Nanobody variants against an N-acetylmuramoyl-L-alanine amidase

A leucine near the end of the target's chain is the most distinctive residue of this site, since the starting nanobody meets both its side chain and its backbone. The target is an N-acetylmuramoyl-L-alanine amidase from Alphaproteobacteria, possibly a single domain of the protein. All structures and binding effects described here are calculated, not observed in experiments.

Target sequence: MKFINKHKSLNYDKRCKRLSIKYIIIHYTAMRTDVEAINYLCNKNNQVSSHFLINRIGKIFNLVNVNYRAWHAGKSYWKKERDINSNSIGIEIDNSGYNLDFENYNSLQFKAFVKLLIFLKKKYKIKSHNILAHSDISPYRKIDPGEKFPWNKLSSKKIVTMPKLLGKKLSEKIEHHLNSLSFRSIEKKTLYMLEIIGYDVKQAKVGKKKFKTLIKAYQMHFRKSMVNGYLDNNTYEIIKGHFNQSLTI

Starting nanobody: QVQLQESGGGLVQAGGSLRLSCAASGRTSSIFSMGWFRQAPGKEREFVAAINVIFGSTNYADSVKGRFTISRDNAKNTVYLQMNSLKPEDTAVYYCAANQSLRLRKDPAYWGQGTQVTVSS

Predicted structure:
Amino acid sequence: MKFINKHKSLNYDKRCKRLSIKYIIIHYTAMRTDVEAINYLCNKNNQVSSHFLINRIGKIFNLVNVNYRAWHAGKSYWKKERDINSNSIGIEIDNSGYNLDFENYNSLQFKAFVKLLIFLKKKYKIKSHNILAHSDISPYRKIDPGEKFPWNKLSSKKIVTMPKLLGKKLSEKIEHHLNSLSFRSIEKKTLYMLEIIGYDVKQAKVGKKKFKTLIKAYQMHFRKSMVNGYLDNNTYEIIKGHFNQSLTI
Amino acid sequence: QVQLQESGGGLVQAGGSLRLSCAASGRTSSIFSMGWFRQAPGKEREFVAAINVIFGSTNYADSVKGRFTISRDNAKNTVYLQMNSLKPEDTAVYYCAANQSLRLRKDPAYWGQGTQVTVSS
Repeated sequence: MKFINKHKSLNYDKRCKRLSIKYIIIHYTAMRTDVEAINYLCNKNNQVSSHFLINRIGKIFNLVNVNYRAWHAGKSYWKKERDINSNSIGIEIDNSGYNLDFENYNSLQFKAFVKLLIFLKKKYKIKSHNILAHSDISPYRKIDPGEKFPWNKLSSKKIVTMPKLLGKKLSEKIEHHLNSLSFRSIEKKTLYMLEIIGYDVKQAKVGKKKFKTLIKAYQMHFRKSMVNGYLDNNTYEIIKGHFNQSLTI
Repeated sequence: QVQLQESGGGLVQAGGSLRLSCAASGRTSSIFSMGWFRQAPGKEREFVAAINVIFGSTNYADSVKGRFTISRDNAKNTVYLQMNSLKPEDTAVYYCAANQSLRLRKDPAYWGQGTQVTVSS
């Protein structure tokens, strides 16, 4: 696979020796152009970077050698690990982001996503359920790549994993188990399941605003038809299906 | 974070029965499978039985099917291994194990200290 290598960032260090590459983290640039984003990610004063950038015409830039730790995740958490930079590959997608126009991801970008993800998954043996949004690992701080990222199209190609709803019988068995743990509210049951899935739920346990923020982050990835931060029945049932699926891997 | 404590081991005559218990403490809400392995002197540790914490389904090694029964008391976070028709070849240290997935056999996350079972001929 060929990458554009003419732009390199110095914003990297060694990966933690204890950790291996396990995840791919999807970001958007939140800038109007690829030139602006590349300049930002390659400027040593900004102390941020990513391994790859995909521009709006589907060109793939390699900015940091994958063997090194790029600085893309920031303060983050997933499945009890906080050094997500060390165990992941960062991909920046050229998109103006939520605070600007937040355009659709176009077909050239989609084709580039598919090629790059297939390549990286094969080379680094990355599982389909380990392709994550920046907002999954930093749900209280980050909102990228947002609900317009084509998770469902990638899932139909078996590149990423999306949760499947449970049938009524299986959903009731999961609910019975949750009741046996003496949770008193749907919110506490939800936080328990999200923690098992991988999310940092600590802030959401003590604040209604943080709970809403966590649910919104979840919906941006897993229920883009309703991204409002409210725990409705459909979101709850998706989380139950996701919880069950996470226990079978 | 999770501690497993076995009990109920001992000496028993061939053809006899014994019931092992394993109590889980700590963050037991992250445990989704529990069960038993055993290790005879000079041999590798081998799988014996597992129970799924959510669905209650069970799985047994071929060597113990029909003789051993695993069960769980949900209220006490305790699993039991009822061992019937015991044979001298069942002599081993029996280890309780638990996992953070529904699959116990593949790399249990937690182990107990073990309890000796000796079956005399």

Residues are numbered sequentially along each chain, not by an antibody scheme. The leucine is target Leu247, part of a largely helical site. The binder approaches with Arg27, Ser29 and Phe32 in CDR1, Ile54 and Phe55 in CDR2, and Leu102 in CDR3. Each variant is made from, and compared with, the best design so far, called the current lead.

1. Binder Ile54 in CDR2 rests against target Ile174 and His177. What does I54Q do to the complex? Prediction: It is strongly destabilizing, and the starting design remains the current lead. No reliable pose emerges, so the new contacts are unknown. A polar amide is probably a poor substitute for a branched hydrocarbon beside target Ile174.

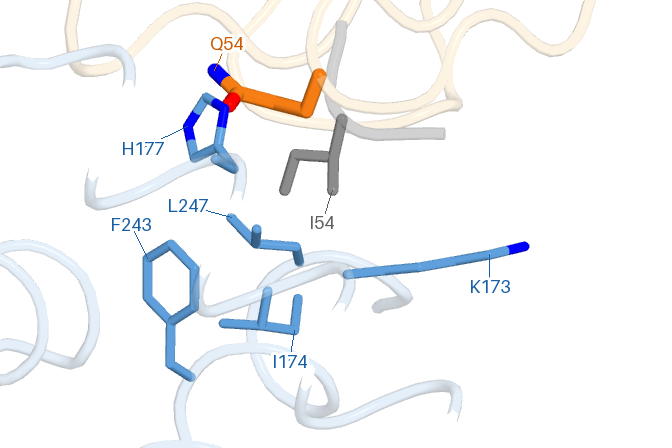
I54Q laid onto the earlier design's pose near target Ile174 and His177, with the old side chain gray, the new one orange and target residues blue. Throughout, dashed lines are the polar contacts of just the one model drawn; the text counts only contacts that most of the models share.

2. Binder Phe32 in CDR1 lies against target Ile196, Phe243 and Leu247, while Ile54 meets Ile174 and His177. How does F32D with I54V fare? Prediction: The pair is heavily disfavored by the calculation and is not kept. The binder cannot be placed with confidence. Burying a carboxylate among nonpolar groups is usually costly, and valine shortens the reach of position 54, but their effects cannot be separated here.

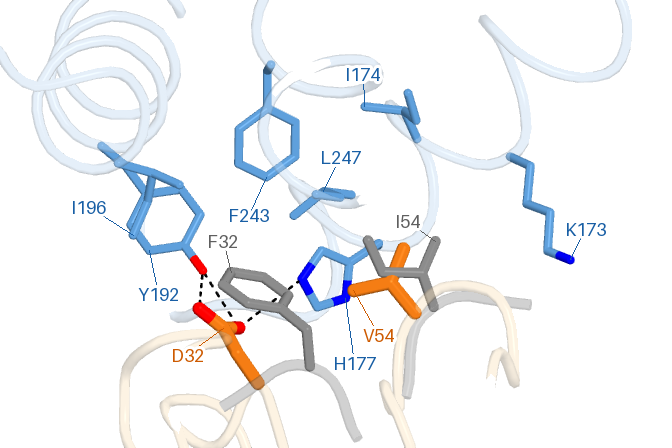
F32D and I54V, with target Ile174, His177, Ile196, Phe243 and Leu247.

3. How does F32M alone affect the spot where the binder's ring meets target Ile196, Phe243 and Leu247? Prediction: The modelled interaction gets much weaker, so Phe32 stays. The pose is again uncertain. Because methionine is also nonpolar, this patch seems to need more than hydrophobicity, perhaps the broad, rigid face of a ring.

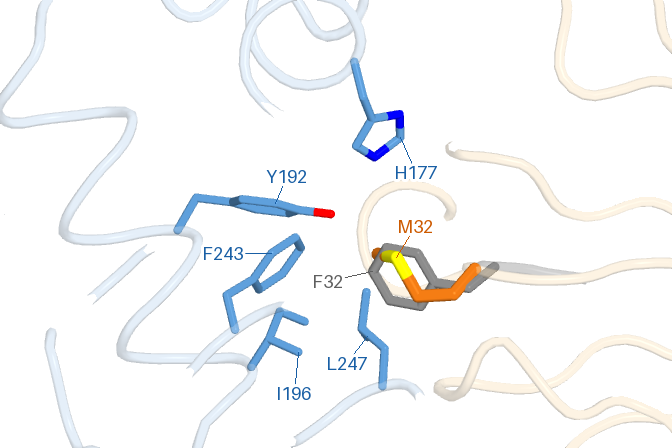
F32M beside target Ile196, Phe243 and Leu247.

4. Binder Val53 in CDR2 only grazes target His177, and Arg103 in CDR3 only grazes Thr248. What follows from V53T together with R103F? Prediction: The variant is expected to be a far weaker binder and is dropped. It has no dependable pose, and the slight original contacts do not explain the loss. Either mutation might disturb the shape of its loop.

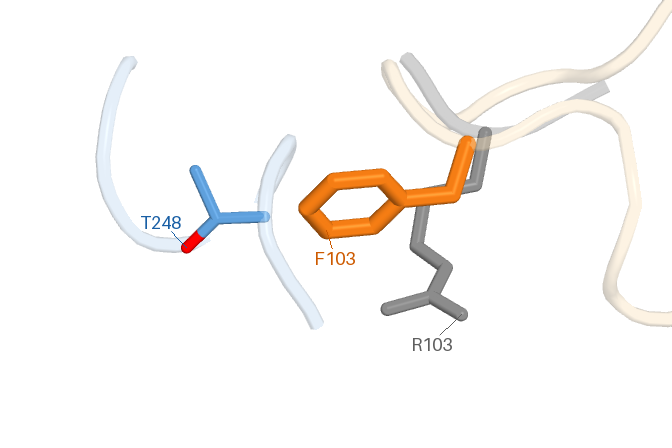
R103F beside target Thr248.

5. What happens when I54T alters the binder side chain that meets target Ile174 and His177? Prediction: The complex is greatly destabilized, and Ile54 is retained. The calculation settles on no trustworthy arrangement. Threonine keeps isoleucine's branching but is smaller and carries a hydroxyl, which suggests, as glutamine does, that this position needs nonpolar bulk.

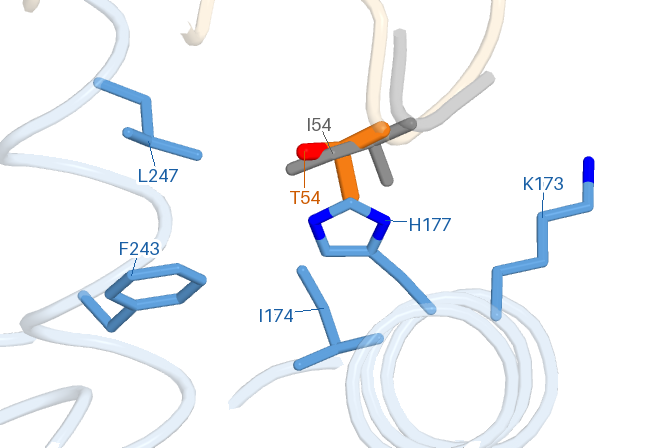
I54T near target Ile174, His177 and Phe243.

6. Binder Val53 has only a glancing contact with target His177. How does V53D compare with the current lead? Prediction: It is strongly disfavored and is set aside. Its placement is unresolved, and so small a contact cannot account for the result. Both variants that make position 53 more polar fare badly, so valine may support CDR2, although only this variant isolates the position.

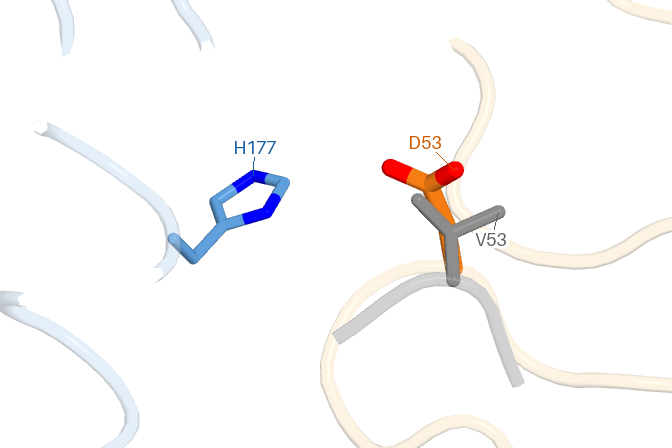
V53D beside target His177.

7. Binder Ser101 in CDR3 brushes target Leu247, and Ile54 contacts Ile174 and His177. What is the effect of I54V with S101Y? Prediction: The modelled interaction gets far weaker, leaving the current lead unchanged. No convincing pose is found. Both variants containing Val54 do poorly, consistent with a need for isoleucine's extra carbon, but valine is never tested alone and the bulky tyrosine could also be responsible.

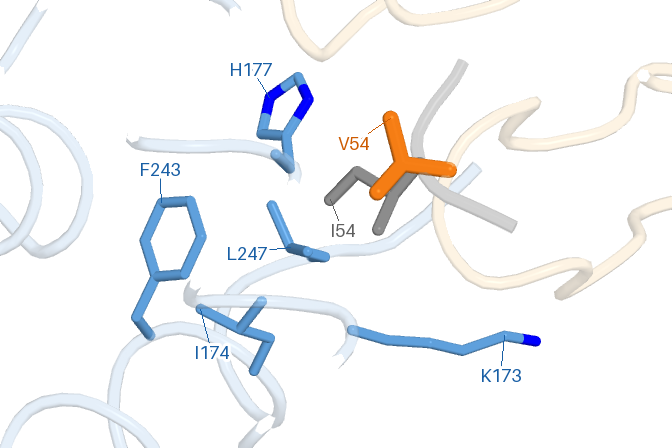
I54V near target Ile174, His177 and Phe243.

8. Binder Ser29 in CDR1 touches target Leu181 and makes a backbone hydrogen bond to Tyr192. What does S29G change? Prediction: The variant is expected to bind about as well as the current lead, which keeps serine. Gly29 loses the Leu181 contact but preserves the hydrogen bond. The backbone therefore seems to matter more here than the side chain.

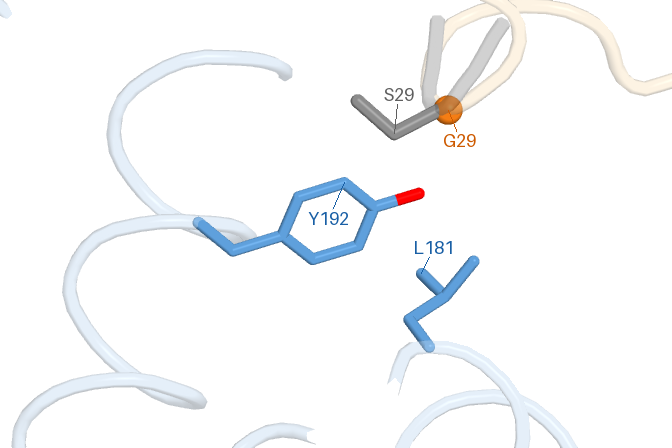
S29G with target Leu181 and Tyr192.

9. How does the calculation treat S101R, at the binder serine that just reaches target Leu247? Prediction: The mutation is favored, and this variant becomes the current lead. Arg101 lies against Ile249, the target's terminal residue. Its long side chain probably helps by covering nonpolar surface that serine cannot reach.

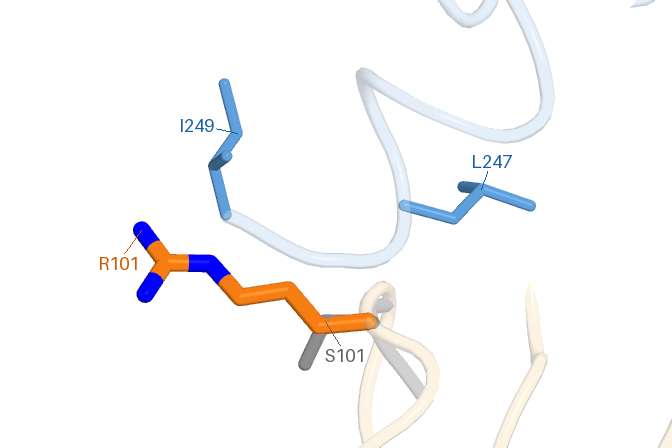
S101R with target Leu247 and Ile249.

10. Binder Gln100 in CDR3 skims target Lys80 and Leu247, while Arg101 rests on Ile249. What do Q100R and R101K do together? Prediction: They stabilize the complex, and both are carried forward. Arg100 has only a faint contact with Leu247. Lys101 sits against Leu247 and hydrogen-bonds to the backbone of target Ser246, although it also approaches the like charge of target Lys79. The new bond and packing may outweigh that repulsion, but neither mutation can be credited alone.

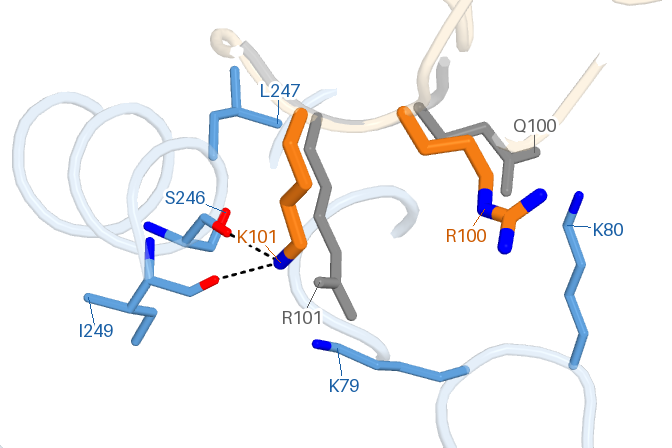
Q100R and R101K with target Lys79, Lys80, Ser246, Leu247 and Ile249.

11. Binder Ser30 in CDR1 makes marginal contact with target Ile196. What comes of S30H? Prediction: The modelled interaction is essentially unchanged, and Ser30 stays. His30 settles against target Glu195 and Ile196. The added contact brings no evident benefit, perhaps because it is offset by stripping water from polar groups.

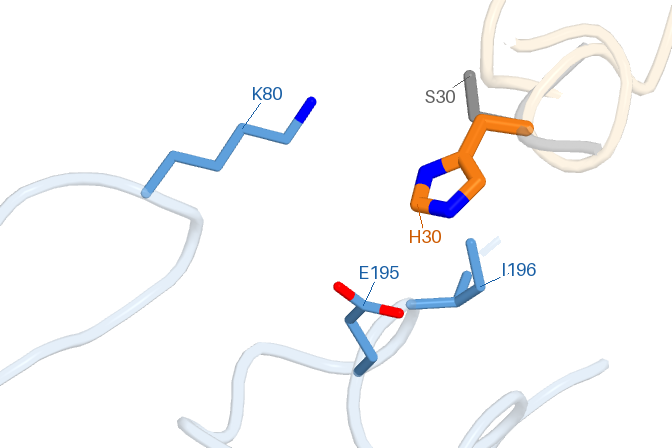
S30H with target Lys80, Glu195 and Ile196.

12. In the current lead, binder Ile54 touches target Phe243 as well as Ile174 and His177, and Ser30 grazes Ile196. How does S30Y with I54P fare? Prediction: The variant is expected to be a much weaker binder and is discarded. Tyr30 lies against Glu195 and Ile196 and hydrogen-bonds to Glu195. Pro54 keeps only the His177 contact, and binder Lys101 no longer rests on Leu247. Proline is the likelier cause, since it gives up nonpolar contacts and constrains the backbone, though it is not tested separately.

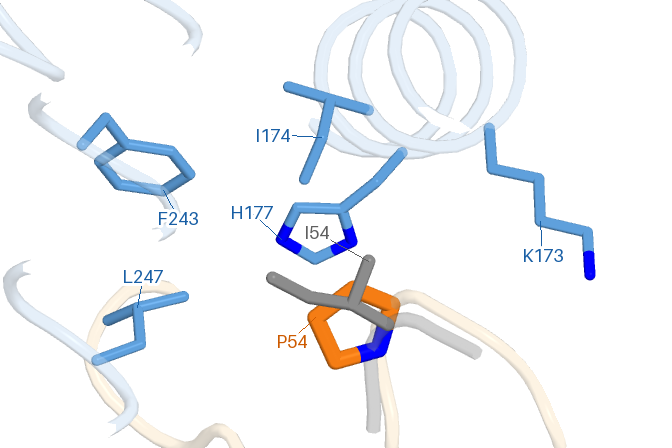
I54P near target Ile174, His177 and Phe243.

13. Binder Ser29 now meets the target through its backbone hydrogen bond to Tyr192, and Ser30 is at the edge of Ile196. What results from S29D with S30H? Prediction: The pair is neither favored nor disfavored to any clear degree, so the current lead stands. Asp29 keeps the bond and also leans on Tyr192, while His30 again meets Glu195 and Ile196. Binder Arg27 is no longer close to the like charge of target Lys80. As with glycine, the tolerance at position 29 fits an interaction made mainly by the backbone.

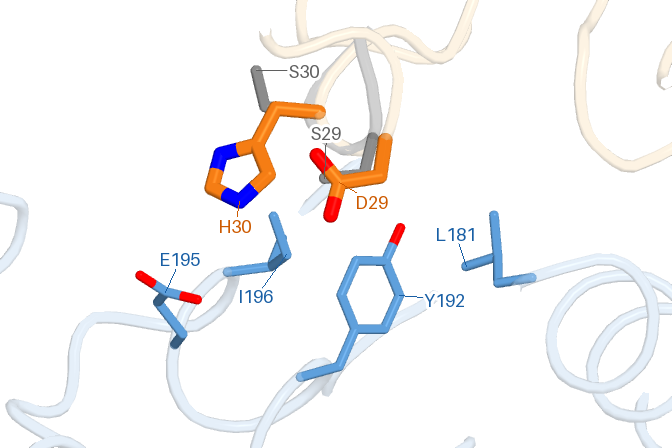
S29D and S30H with target Leu181, Tyr192, Glu195 and Ile196.

14. Binder Leu102 in CDR3 sits against target Leu247, and their backbones share a hydrogen bond. What does L102F do? Prediction: The modelled interaction gets stronger, and the variant becomes the current lead. Phe102 preserves both interactions with Leu247 and also reaches target Thr248. The larger ring probably covers more surface without disturbing the backbone pairing.

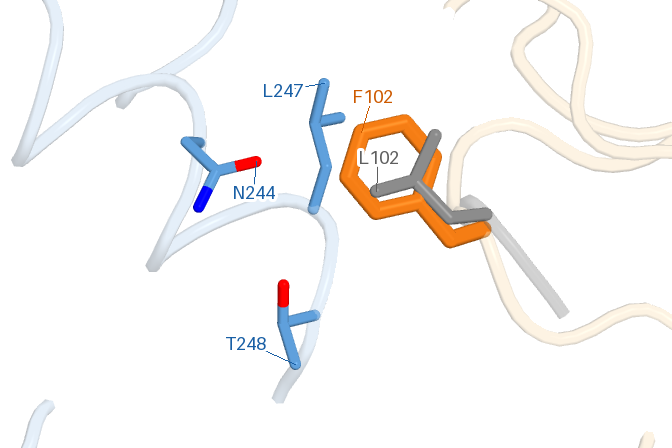
L102F with target Asn244, Leu247 and Thr248.

The best design overall is variant 14, which differs from the start by Q100R, S101K and L102F, all in CDR3. It is expected to be a far stronger binder than the starting nanobody, and its interface is modelled with confidence.

Final nanobody: QVQLQESGGGLVQAGGSLRLSCAASGRTSSIFSMGWFRQAPGKEREFVAAINVIFGSTNYADSVKGRFTISRDNAKNTVYLQMNSLKPEDTAVYYCAANRKFRLRKDPAYWGQGTQVTVSS

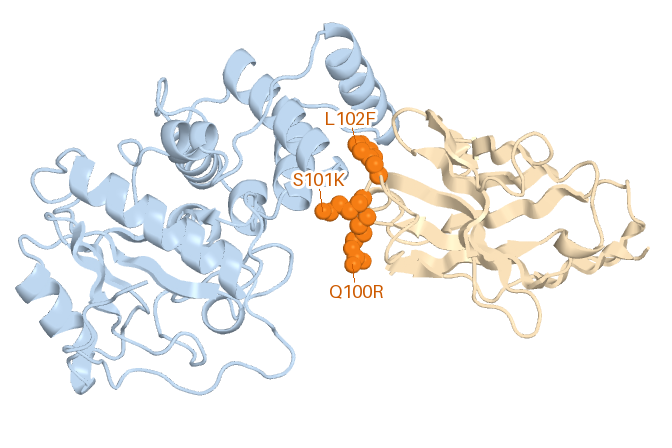
The whole final complex, with the target pale blue, the binder pale orange and the side chains that differ from the start as orange spheres.

For this target, the predictions favor a nonpolar core. Binder position 32 suits an aromatic ring against target Ile196, Phe243 and Leu247, and position 54 suits isoleucine against Ile174, His177 and Phe243. Binder Phe55, which is never varied, extends this surface over target Leu170, Lys173 and Ile174.

The computed gains lie where CDR3 meets the end of the target chain. Position 101 favors a long, positively charged side chain. In the final design, Lys101, introduced alongside Arg100, rests on target Leu247 and hydrogen-bonds to the backbones of Ser246 and Ile249, despite nearby Lys79. Position 102 favors phenylalanine against Leu247 and Thr248, with its backbone hydrogen bond intact.

Binder position 29 tolerates different side chains, all of which keep the backbone bond to target Tyr192, and histidine at position 30 brings no predicted gain. The calculations argue against replacing Phe32, even with methionine, against polar or smaller residues at position 54, and against a negative charge at position 53.